The surface this nanobody covers is mostly helical, with a stretch of strand along one side, and it mixes charged side chains with hydrophobic ones. It belongs to a toxin from Idiomarinaceae, and the sequence shown may be just one domain of that protein.

The toxin: MRIKISPLAKNDIKAIARYTEQRWGRSKRQSYLKALDSRIMQLADFPESGVACDEILPNYRKLSFNQHLIFYRRLNVESLLIVRILHQSMDVKL

The starting nanobody: EVQLLESGGGLVQPGGSLRLSCAASGRGFSIYDVGWFRQAPGKGREFVATIDDEGVYTYYGDSVKGRFTISRDNSKNTAYLQMNSLRAEDTAVYYCAADSLSFGPLRREEDALYWGQGTQVTVSS

Here is the predicted structure of the unmutated complex.
Amino acid sequence: MRIKISPLAKNDIKAIARYTEQRWGRSKRQSYLKALDSRIMQLADFPESGVACDEILPNYRKLSFNQHLIFYRRLNVESLLIVRILHQSMDVKL
Amino acid sequence: EVQLLESGGGLVQPGGSLRLSCAASGRGFSIYDVGWFRQAPGKGREFVATIDDEGVYTYYGDSVKGRFTISRDNSKNTAYLQMNSLRAEDTAVYYCAADSLSFGPLRREEDALYWGQGTQVTVSS
């Protein structure tokens, strides 16, 4: 399974990177980003590992990572699309 | 995660050409910006070139503009550095680097998430 990242999710990641660097410094930012990258890549092996969001987001799944939720869906038979990466405290309107 | 393996280094005469490859193993190569850095003896790592994940935008260090070309083939999980008009000053270990999750193009070594082991390029005088 191939992973694709939406433009909105890329912006979410940049915001996370800025926040973690400002809060805890560059070294912690790098560790956090590597862990996030590894969590996203696990979906290539286990695309069904997230929890279905059918009540709110038909055909979407969410996967937790620390204080964030990774929202994704199948793009086609070979690919998953990472749609958003949002803090779990956010009031989500997708 | 991605693992990076550089190849194509070697000994070349001044004015010659060399093509470096950065082969990625693992998953997700197509989501990474890829960069080349180099380290000459006794020096820090120097930015050489970077290409975005889609292969649309490229950036070059001033010392290599017009001589080096970065490219990628996501179907082969590989990035390339074509080095033309080589000079003695280009002698270095060349490192491939990747980053999917940071600010802008991969121009700073501290923004790289993954590194290759390096490949030696020697331009003999």

All structures and effects here come from computation and interface scoring, with no experiment behind them. Residues are numbered sequentially along each chain, without an antibody numbering scheme. Every mutation is in the nanobody, and each mutant is built on and compared with the baseline, meaning the best design so far.

At the start, the nanobody's Tyr32 in CDR1 and Ser100 and Tyr114 in CDR3 hydrogen-bond to the toxin's Asp37. Salt bridges join Arg27 to the toxin's Asp45, Asp53 to its Lys10 and Asp111 to its Arg29.

What does Asp111→Ser/Leu113→Tyr/Tyr114→His do to CDR3? It is predicted to be damaging. In the baseline, Asp111 pairs with the toxin's Arg29, Leu113 rests against its Lys34 with a backbone hydrogen bond, and Tyr114 bonds to its Asp37. The mutant cannot be placed reliably, so its contacts are unknown. Serine lacks the charge for a salt bridge and histidine has less reach than tyrosine, but no single mutation can be blamed.

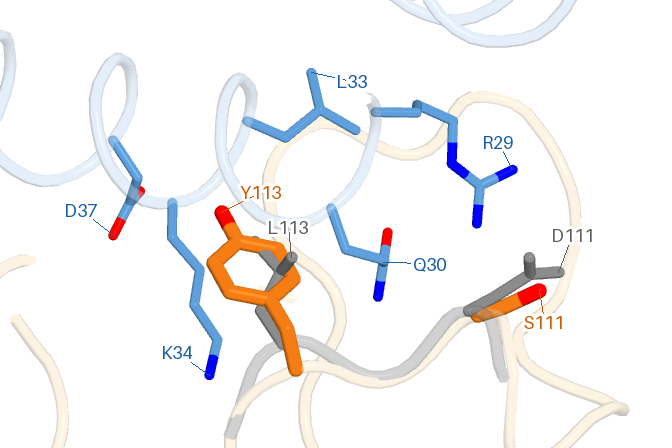
Leu113→Tyr and Asp111→Ser, laid onto the earlier pose near the toxin's Arg29, Lys34 and Asp37, with old side chains gray, new ones orange and toxin residues blue. Each close-up shows one of several predicted models, with close polar atoms joined by dashes; the text goes by what most predictions agree on, which may be fewer bonds.

How does CDR1 take Arg27→Val/Tyr32→Ile? The pair is expected to hurt, and the model settles on no dependable arrangement. Arg27 had a salt bridge with the toxin's Asp45, while Tyr32 lay against its Asp37 and hydrogen-bonded to it. Two branched hydrocarbon side chains offer these acids neither charge nor a donor, which may explain the loss.

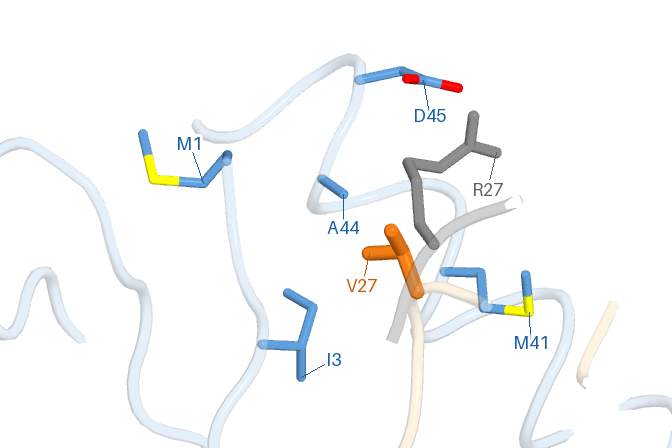
Arg27→Val, shown with the toxin's Met41, Ala44 and Asp45.

What comes of Ser30→Arg/Glu110→Leu/Asp111→Asn? This mutant is inferior by the score, with an uncertain placement. Ser30 in CDR1 had no lasting contact. In CDR3, Glu110 leaned on the toxin's Arg26 and made backbone hydrogen bonds with its Arg29 and Gln30. Asparagine keeps the shape of Asp111 but not its charge, so two acids disappear beside the toxin's arginines, a plausible though unproven cause.

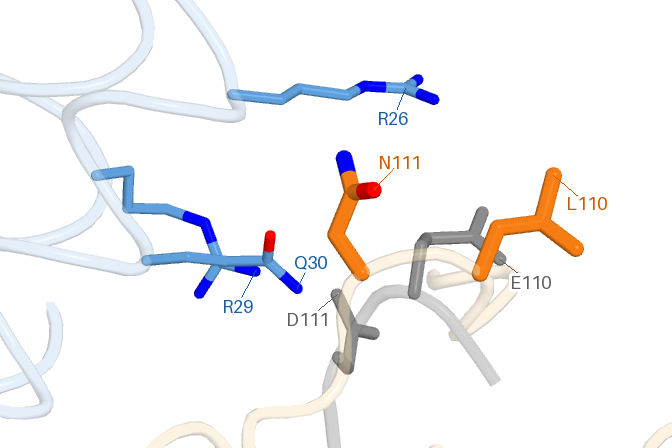
Asp111→Asn and Glu110→Leu beside the toxin's Arg26, Arg29 and Gln30.

What about Asp53→Leu, alone in CDR2? It is a predicted loss. Asp53 formed a salt bridge with the toxin's Lys10, and with leucine there the model finds no trustworthy pose. Leucine is similar in size but cannot pair with a charged amine. Since nothing else changed, the result suggests that this salt bridge helps hold the nanobody in place.

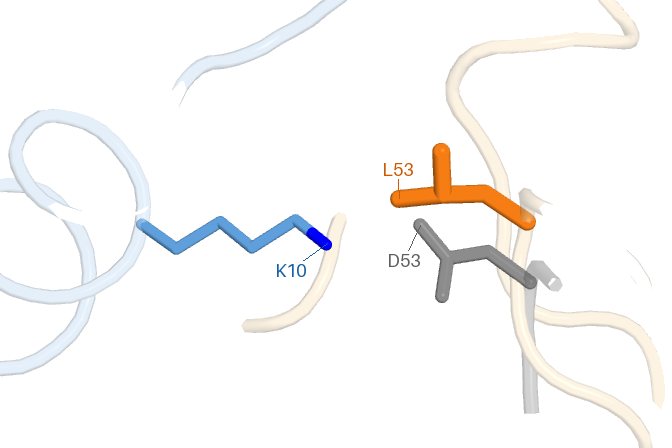
Asp53→Leu next to the toxin's Lys10.

How does Ser30→Gly/Tyr32→Leu/Leu113→Pro fare? It is less likely to bind, by the model, which leaves its position unresolved. Leucine at 32 cannot repeat the tyrosine's hydrogen bond to the toxin's Asp37. Proline at 113 has no backbone NH and restricts the loop just where Leu113 met the toxin's Lys34. Either could matter, as could a more flexible glycine at 30.

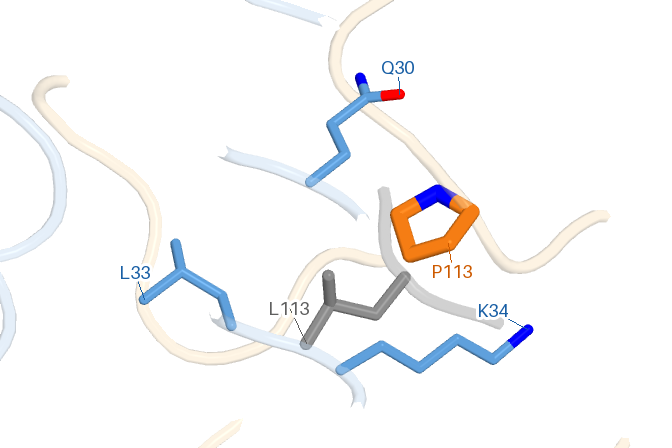
Leu113→Pro with the toxin's Gln30, Leu33 and Lys34.

What does Phe103→Tyr change in CDR3? It is predicted to be tolerated, scoring about level with the baseline. Phe103 sat against the toxin's Ala17, whereas the tyrosine only grazes its Lys14, Arg18 and Glu21. The added hydroxyl may draw the ring toward polar neighbors without finding a firm partner. The mutation is not kept.

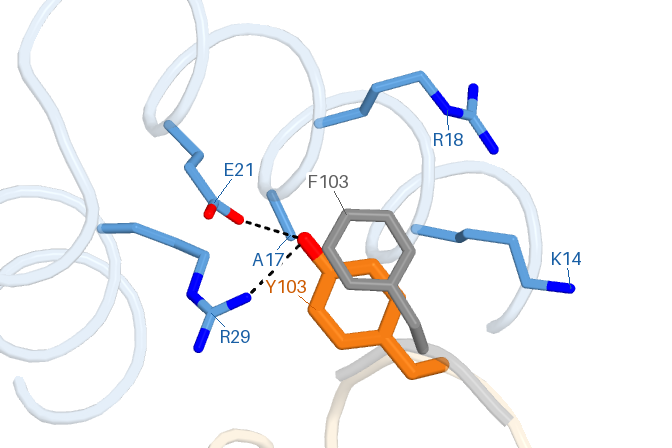
Phe103→Tyr among the toxin's Lys14, Ala17, Arg18 and Glu21.

And Ser30→Pro/Ser102→Phe? The score is essentially unchanged, so the starting design remains the baseline. Position 30 still makes no stable contact. In CDR3, Ser102 merely brushed the toxin's Lys14, while phenylalanine settles against its Ile13 and Leu33, and Arg27 gains contact with its Met41. The ring suits these hydrophobic neighbors, and the contacts do not explain why no gain follows.

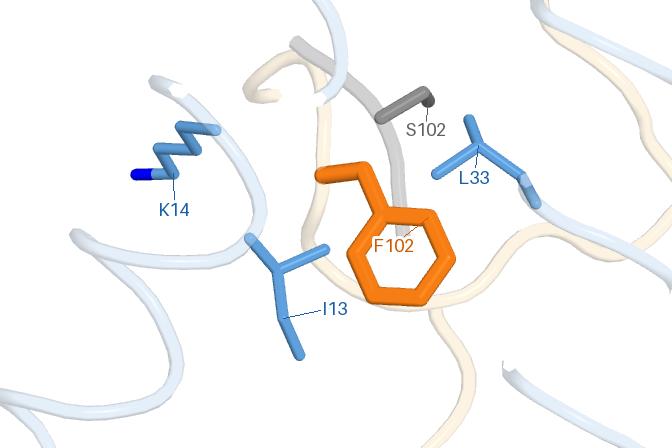
Ser102→Phe near the toxin's Ile13, Lys14 and Leu33.

What happens with Ile31→Tyr/Ser102→Tyr? The pair is predicted to be advantageous and becomes the baseline. In CDR1, Ile31 touched the toxin's Ile5 and Met41; Tyr31 keeps Met41, reaches Arg2 and hydrogen-bonds to the backbone of Met1. Tyr102 replaces a glancing contact by lying against the toxin's Ile5, Ile13, Asp37 and Ile40, with a hydrogen bond to Asp37. Glu110 loses its packing with the toxin's Arg26. Tyrosine's ring and hydroxyl seem to suit a hydrophobic patch bordered by an acid, though the two mutations share the credit.

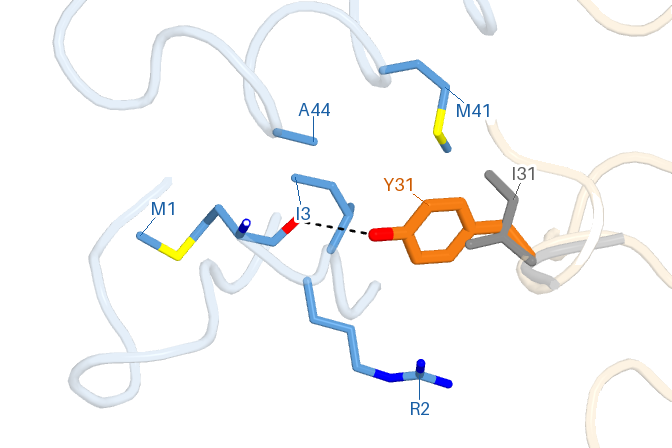
Ile31→Tyr by the toxin's Met1, Arg2 and Met41, with the old nanobody laid onto the new pose.

What follows from Asp99→Gln/Leu101→Pro/Phe103→Arg in CDR3? This is a large predicted gain, and all three are carried forward. Position 99 has no persistent contact before or after. Leu101 had come to skim the toxin's Ile5 and Lys10, and proline sits more firmly against Lys10. Phe103 lay on the toxin's Lys14, Ala17 and Leu33, whereas arginine meets its Asn11.

The nanobody's Tyr31 also shifts, leaving the toxin's Met1 and Arg2 to rest on its Ile5 and Asp37 and hydrogen-bond to the latter, while Leu113 loses touch with Asp37. Proline may stiffen the loop in a shape that seats the whole interface better, but the mutations are not tested separately.

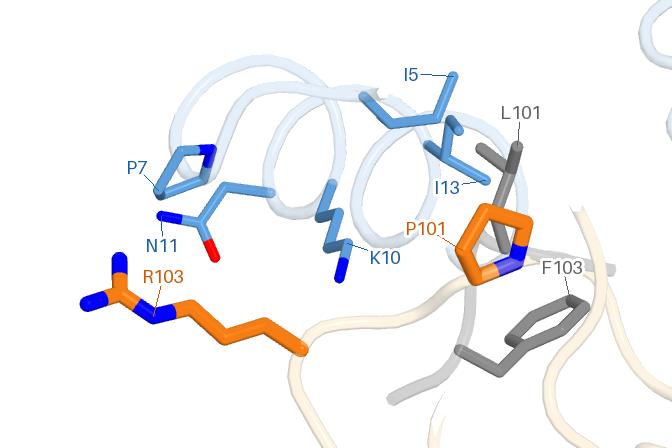
Phe103→Arg and Leu101→Pro near the toxin's Lys10, Asn11 and Ile13, with the old nanobody laid onto the new pose.

How does the loop respond to Ser100→Gly/Pro101→Gly? The change is expected to hurt badly. Gly100 loses serine's hydrogen bond to the toxin's Asp37, and Gly101 hardly reaches its Lys10. Tyr102 trades the toxin's Ala17 for Lys10, and over in CDR1, Tyr32 loses both its bond and its packing with Asp37. Adjacent glycines remove a hydroxyl and probably loosen the loop, which could account for effects so far away.

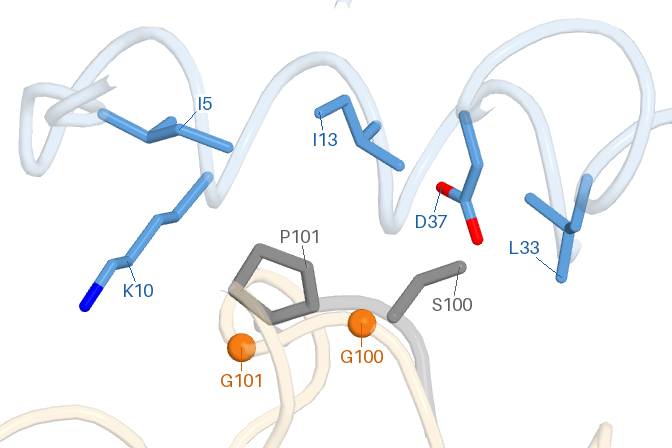
Pro101→Gly and Ser100→Gly with the toxin's Lys10, Ile13 and Asp37.

What of Ser100→Arg by itself? It is predicted to be severely damaging, and no credible complex emerges. Arginine might seem a natural partner for the toxin's Asp37, but the short serine already reached that acid. A much longer, charged side chain probably fits poorly there, close to the toxin's hydrophobic Ile13 and Leu33.

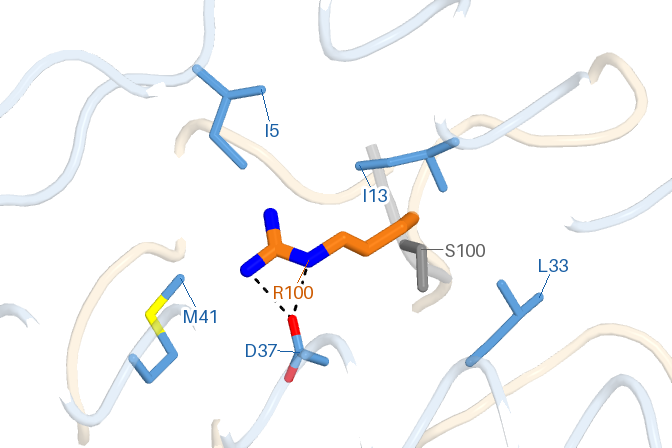
Ser100→Arg amid the toxin's Ile13, Leu33 and Asp37.

Where does Gly104→Arg/Glu110→Ser lead? It is superior by the score and is adopted as the baseline. Gly104 had no regular contact, and arginine only brushes the toxin's Lys14. By now Glu110 again leans on the toxin's Arg26 and has a backbone hydrogen bond with its Arg29, and serine preserves both. An acid thus appears unnecessary at 110, but these similar contacts leave the gain unexplained.

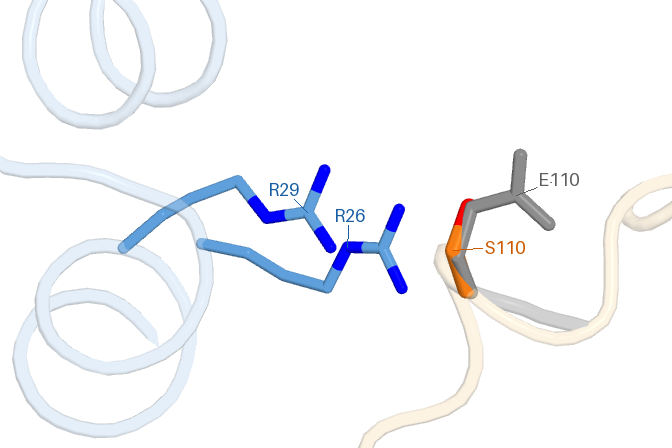
Glu110→Ser beside the toxin's Arg26 and Arg29.

What is the effect of Tyr31→Ser/Tyr114→Phe? The mutant is far less likely to bind, by the model, and cannot be positioned with confidence. Tyr31 covered the toxin's Ile5, Asp37, Ile40 and Met41 and hydrogen-bonded to Asp37, a span too wide for serine. Tyr114 lay against the toxin's Lys34, which phenylalanine could in principle still do. Position 31 is therefore the likelier cause, although it is not isolated.

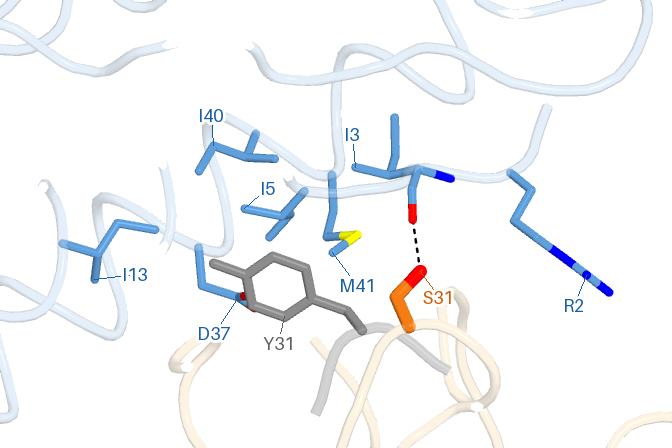
Tyr31→Ser facing the toxin's Ile5, Asp37, Ile40 and Met41.

How do the rings of Ser100→Phe/Asp111→Tyr perform? They bring a predicted loss. Phe100 gives up the hydrogen bond to the toxin's Asp37 and nestles among its Ile13, Leu33, Leu36, Asp37 and Ile40. Tyr111 lies against the toxin's Arg29 without the former salt bridge. Pro101 gains the toxin's Ile5 and Tyr114 bonds to its Asp37, but Tyr31 loses packing with Asp37 and Ile40, and Tyr32 with Met41. The new packing apparently does not repay the lost polar bonds and the disturbance to CDR1.

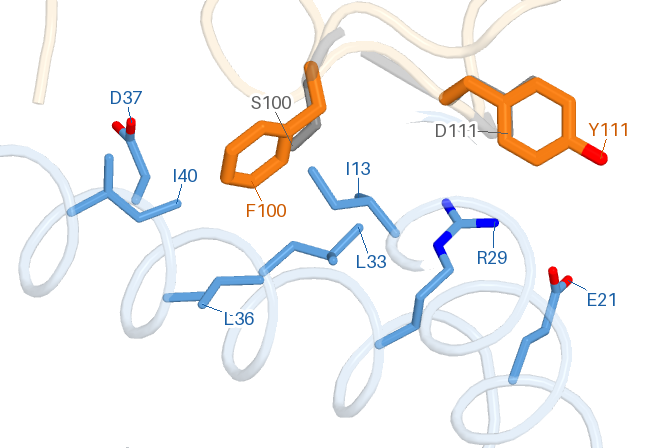
Ser100→Phe and Asp111→Tyr with the toxin's Ile13, Arg29, Leu33, Asp37 and Ile40.

What does Ser100→Arg do on the present baseline, with Arg104 and Ser110 in place? It is again a large predicted loss, with no reliable pose. Glycine, phenylalanine and arginine have each displaced the serine that bonds to the toxin's Asp37, always in inferior mutants. A small hydrogen-bonding side chain seems to fit best, though only arginine is tested alone.

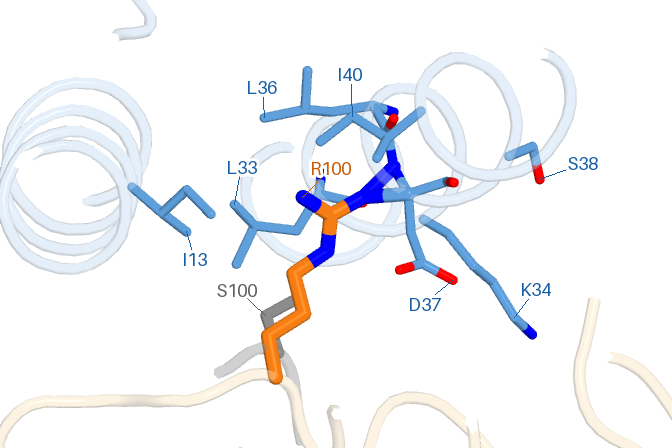
Ser100→Arg near the toxin's Leu33, Leu36, Asp37 and Ile40.

What does Arg104→Pro bring to CDR3? It is expected to help, and it joins the baseline. Both residues only graze the toxin's Lys14, so the benefit is probably indirect. Neighboring Arg103 leaves the toxin's Asn11 and gains a backbone hydrogen bond with Lys14, despite approaching the like-charged Lys10, while Tyr102 leaves the toxin's Ala17. Proline may steady the turn, and it also removes a positive charge beside a lysine.

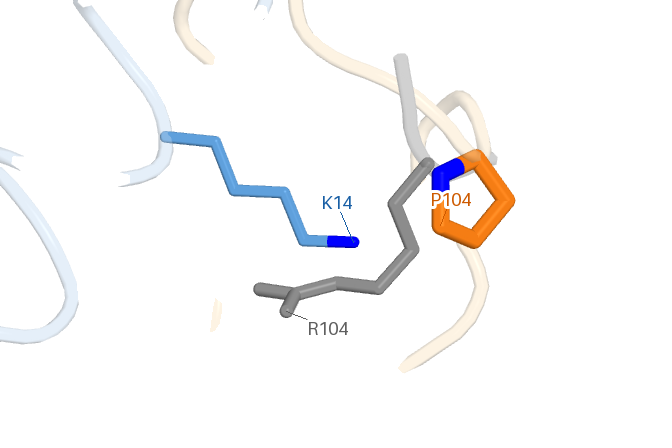
Arg104→Pro next to the toxin's Lys14.

How does Tyr32→Asp play out in CDR1? It is predicted to be strongly damaging, and the model loses any firm placement. Tyr32 hydrogen-bonded to the toxin's Asp37 and rested against both that residue and Met41. Aspartate removes the ring and sets one negative charge near another. Isoleucine and leucine at 32 also appeared in inferior mutants, so the loss of tyrosine itself may matter as well as the repulsion.

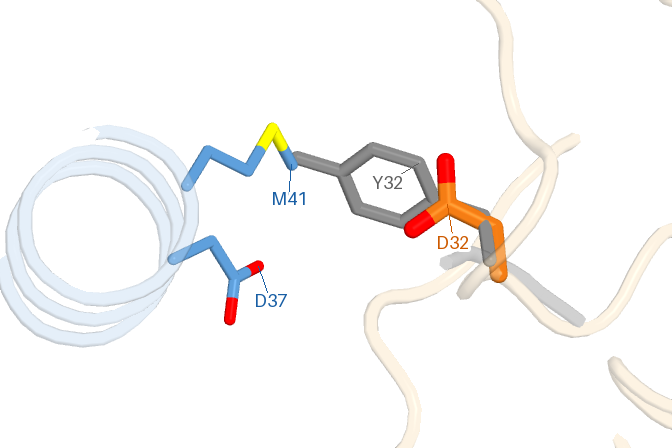
Tyr32→Asp, laid onto the earlier pose beside the toxin's Asp37 and Met41.

The best design overall is the baseline reached with Arg104→Pro. Relative to the start, it carries Ile31→Tyr/Asp99→Gln/Leu101→Pro/Ser102→Tyr/Phe103→Arg/Gly104→Pro/Glu110→Ser. It is far superior by the score, and its interface is modelled with confidence.

Its sequence: EVQLLESGGGLVQPGGSLRLSCAASGRGFSYYDVGWFRQAPGKGREFVATIDDEGVYTYYGDSVKGRFTISRDNSKNTAYLQMNSLRAEDTAVYYCAAQSPYRPPLRRESDALYWGQGTQVTVSS

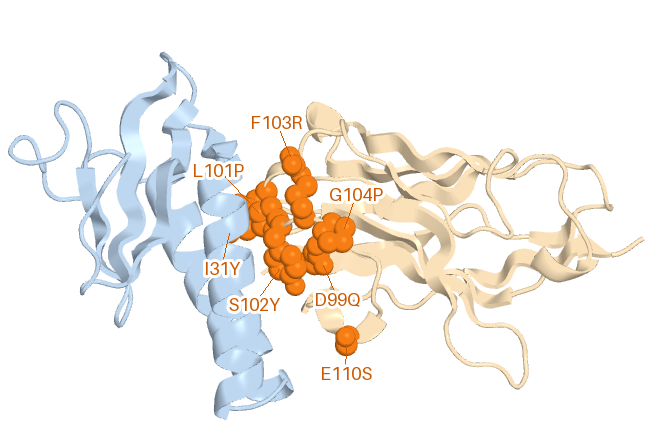
The whole final complex, with the toxin pale blue, the nanobody pale orange and the side chains that differ from the start as orange spheres.

For this toxin, the predictions favor a binder organized around its Asp37, with hydrogen bonds from tyrosines at 31 and 32 and a small serine at 100. Those rings also cover the toxin's Met41, and Tyr31 extends over its Ile5 and Ile40. On the flanks, they favor keeping Asp53 opposite the toxin's Lys10 and, on evidence from combined mutants only, Arg27 opposite its Asp45 and Asp111 near its Arg29, although that salt bridge is not seen in the final model.

In CDR3, the favored loop has prolines at 101 and 104, with Pro101 against the toxin's Ile13, and Tyr102 and the backbone of Arg103 meeting its Lys14. Ser110, Ala112, Leu113 and Tyr114 follow the toxin's helix from Arg26 to Lys34 through packing and backbone hydrogen bonds. The predictions argue against bulk at 100, paired glycines at 100 and 101, shrinking Tyr31, an acid at 32, and trading salt bridges for hydrophobic side chains.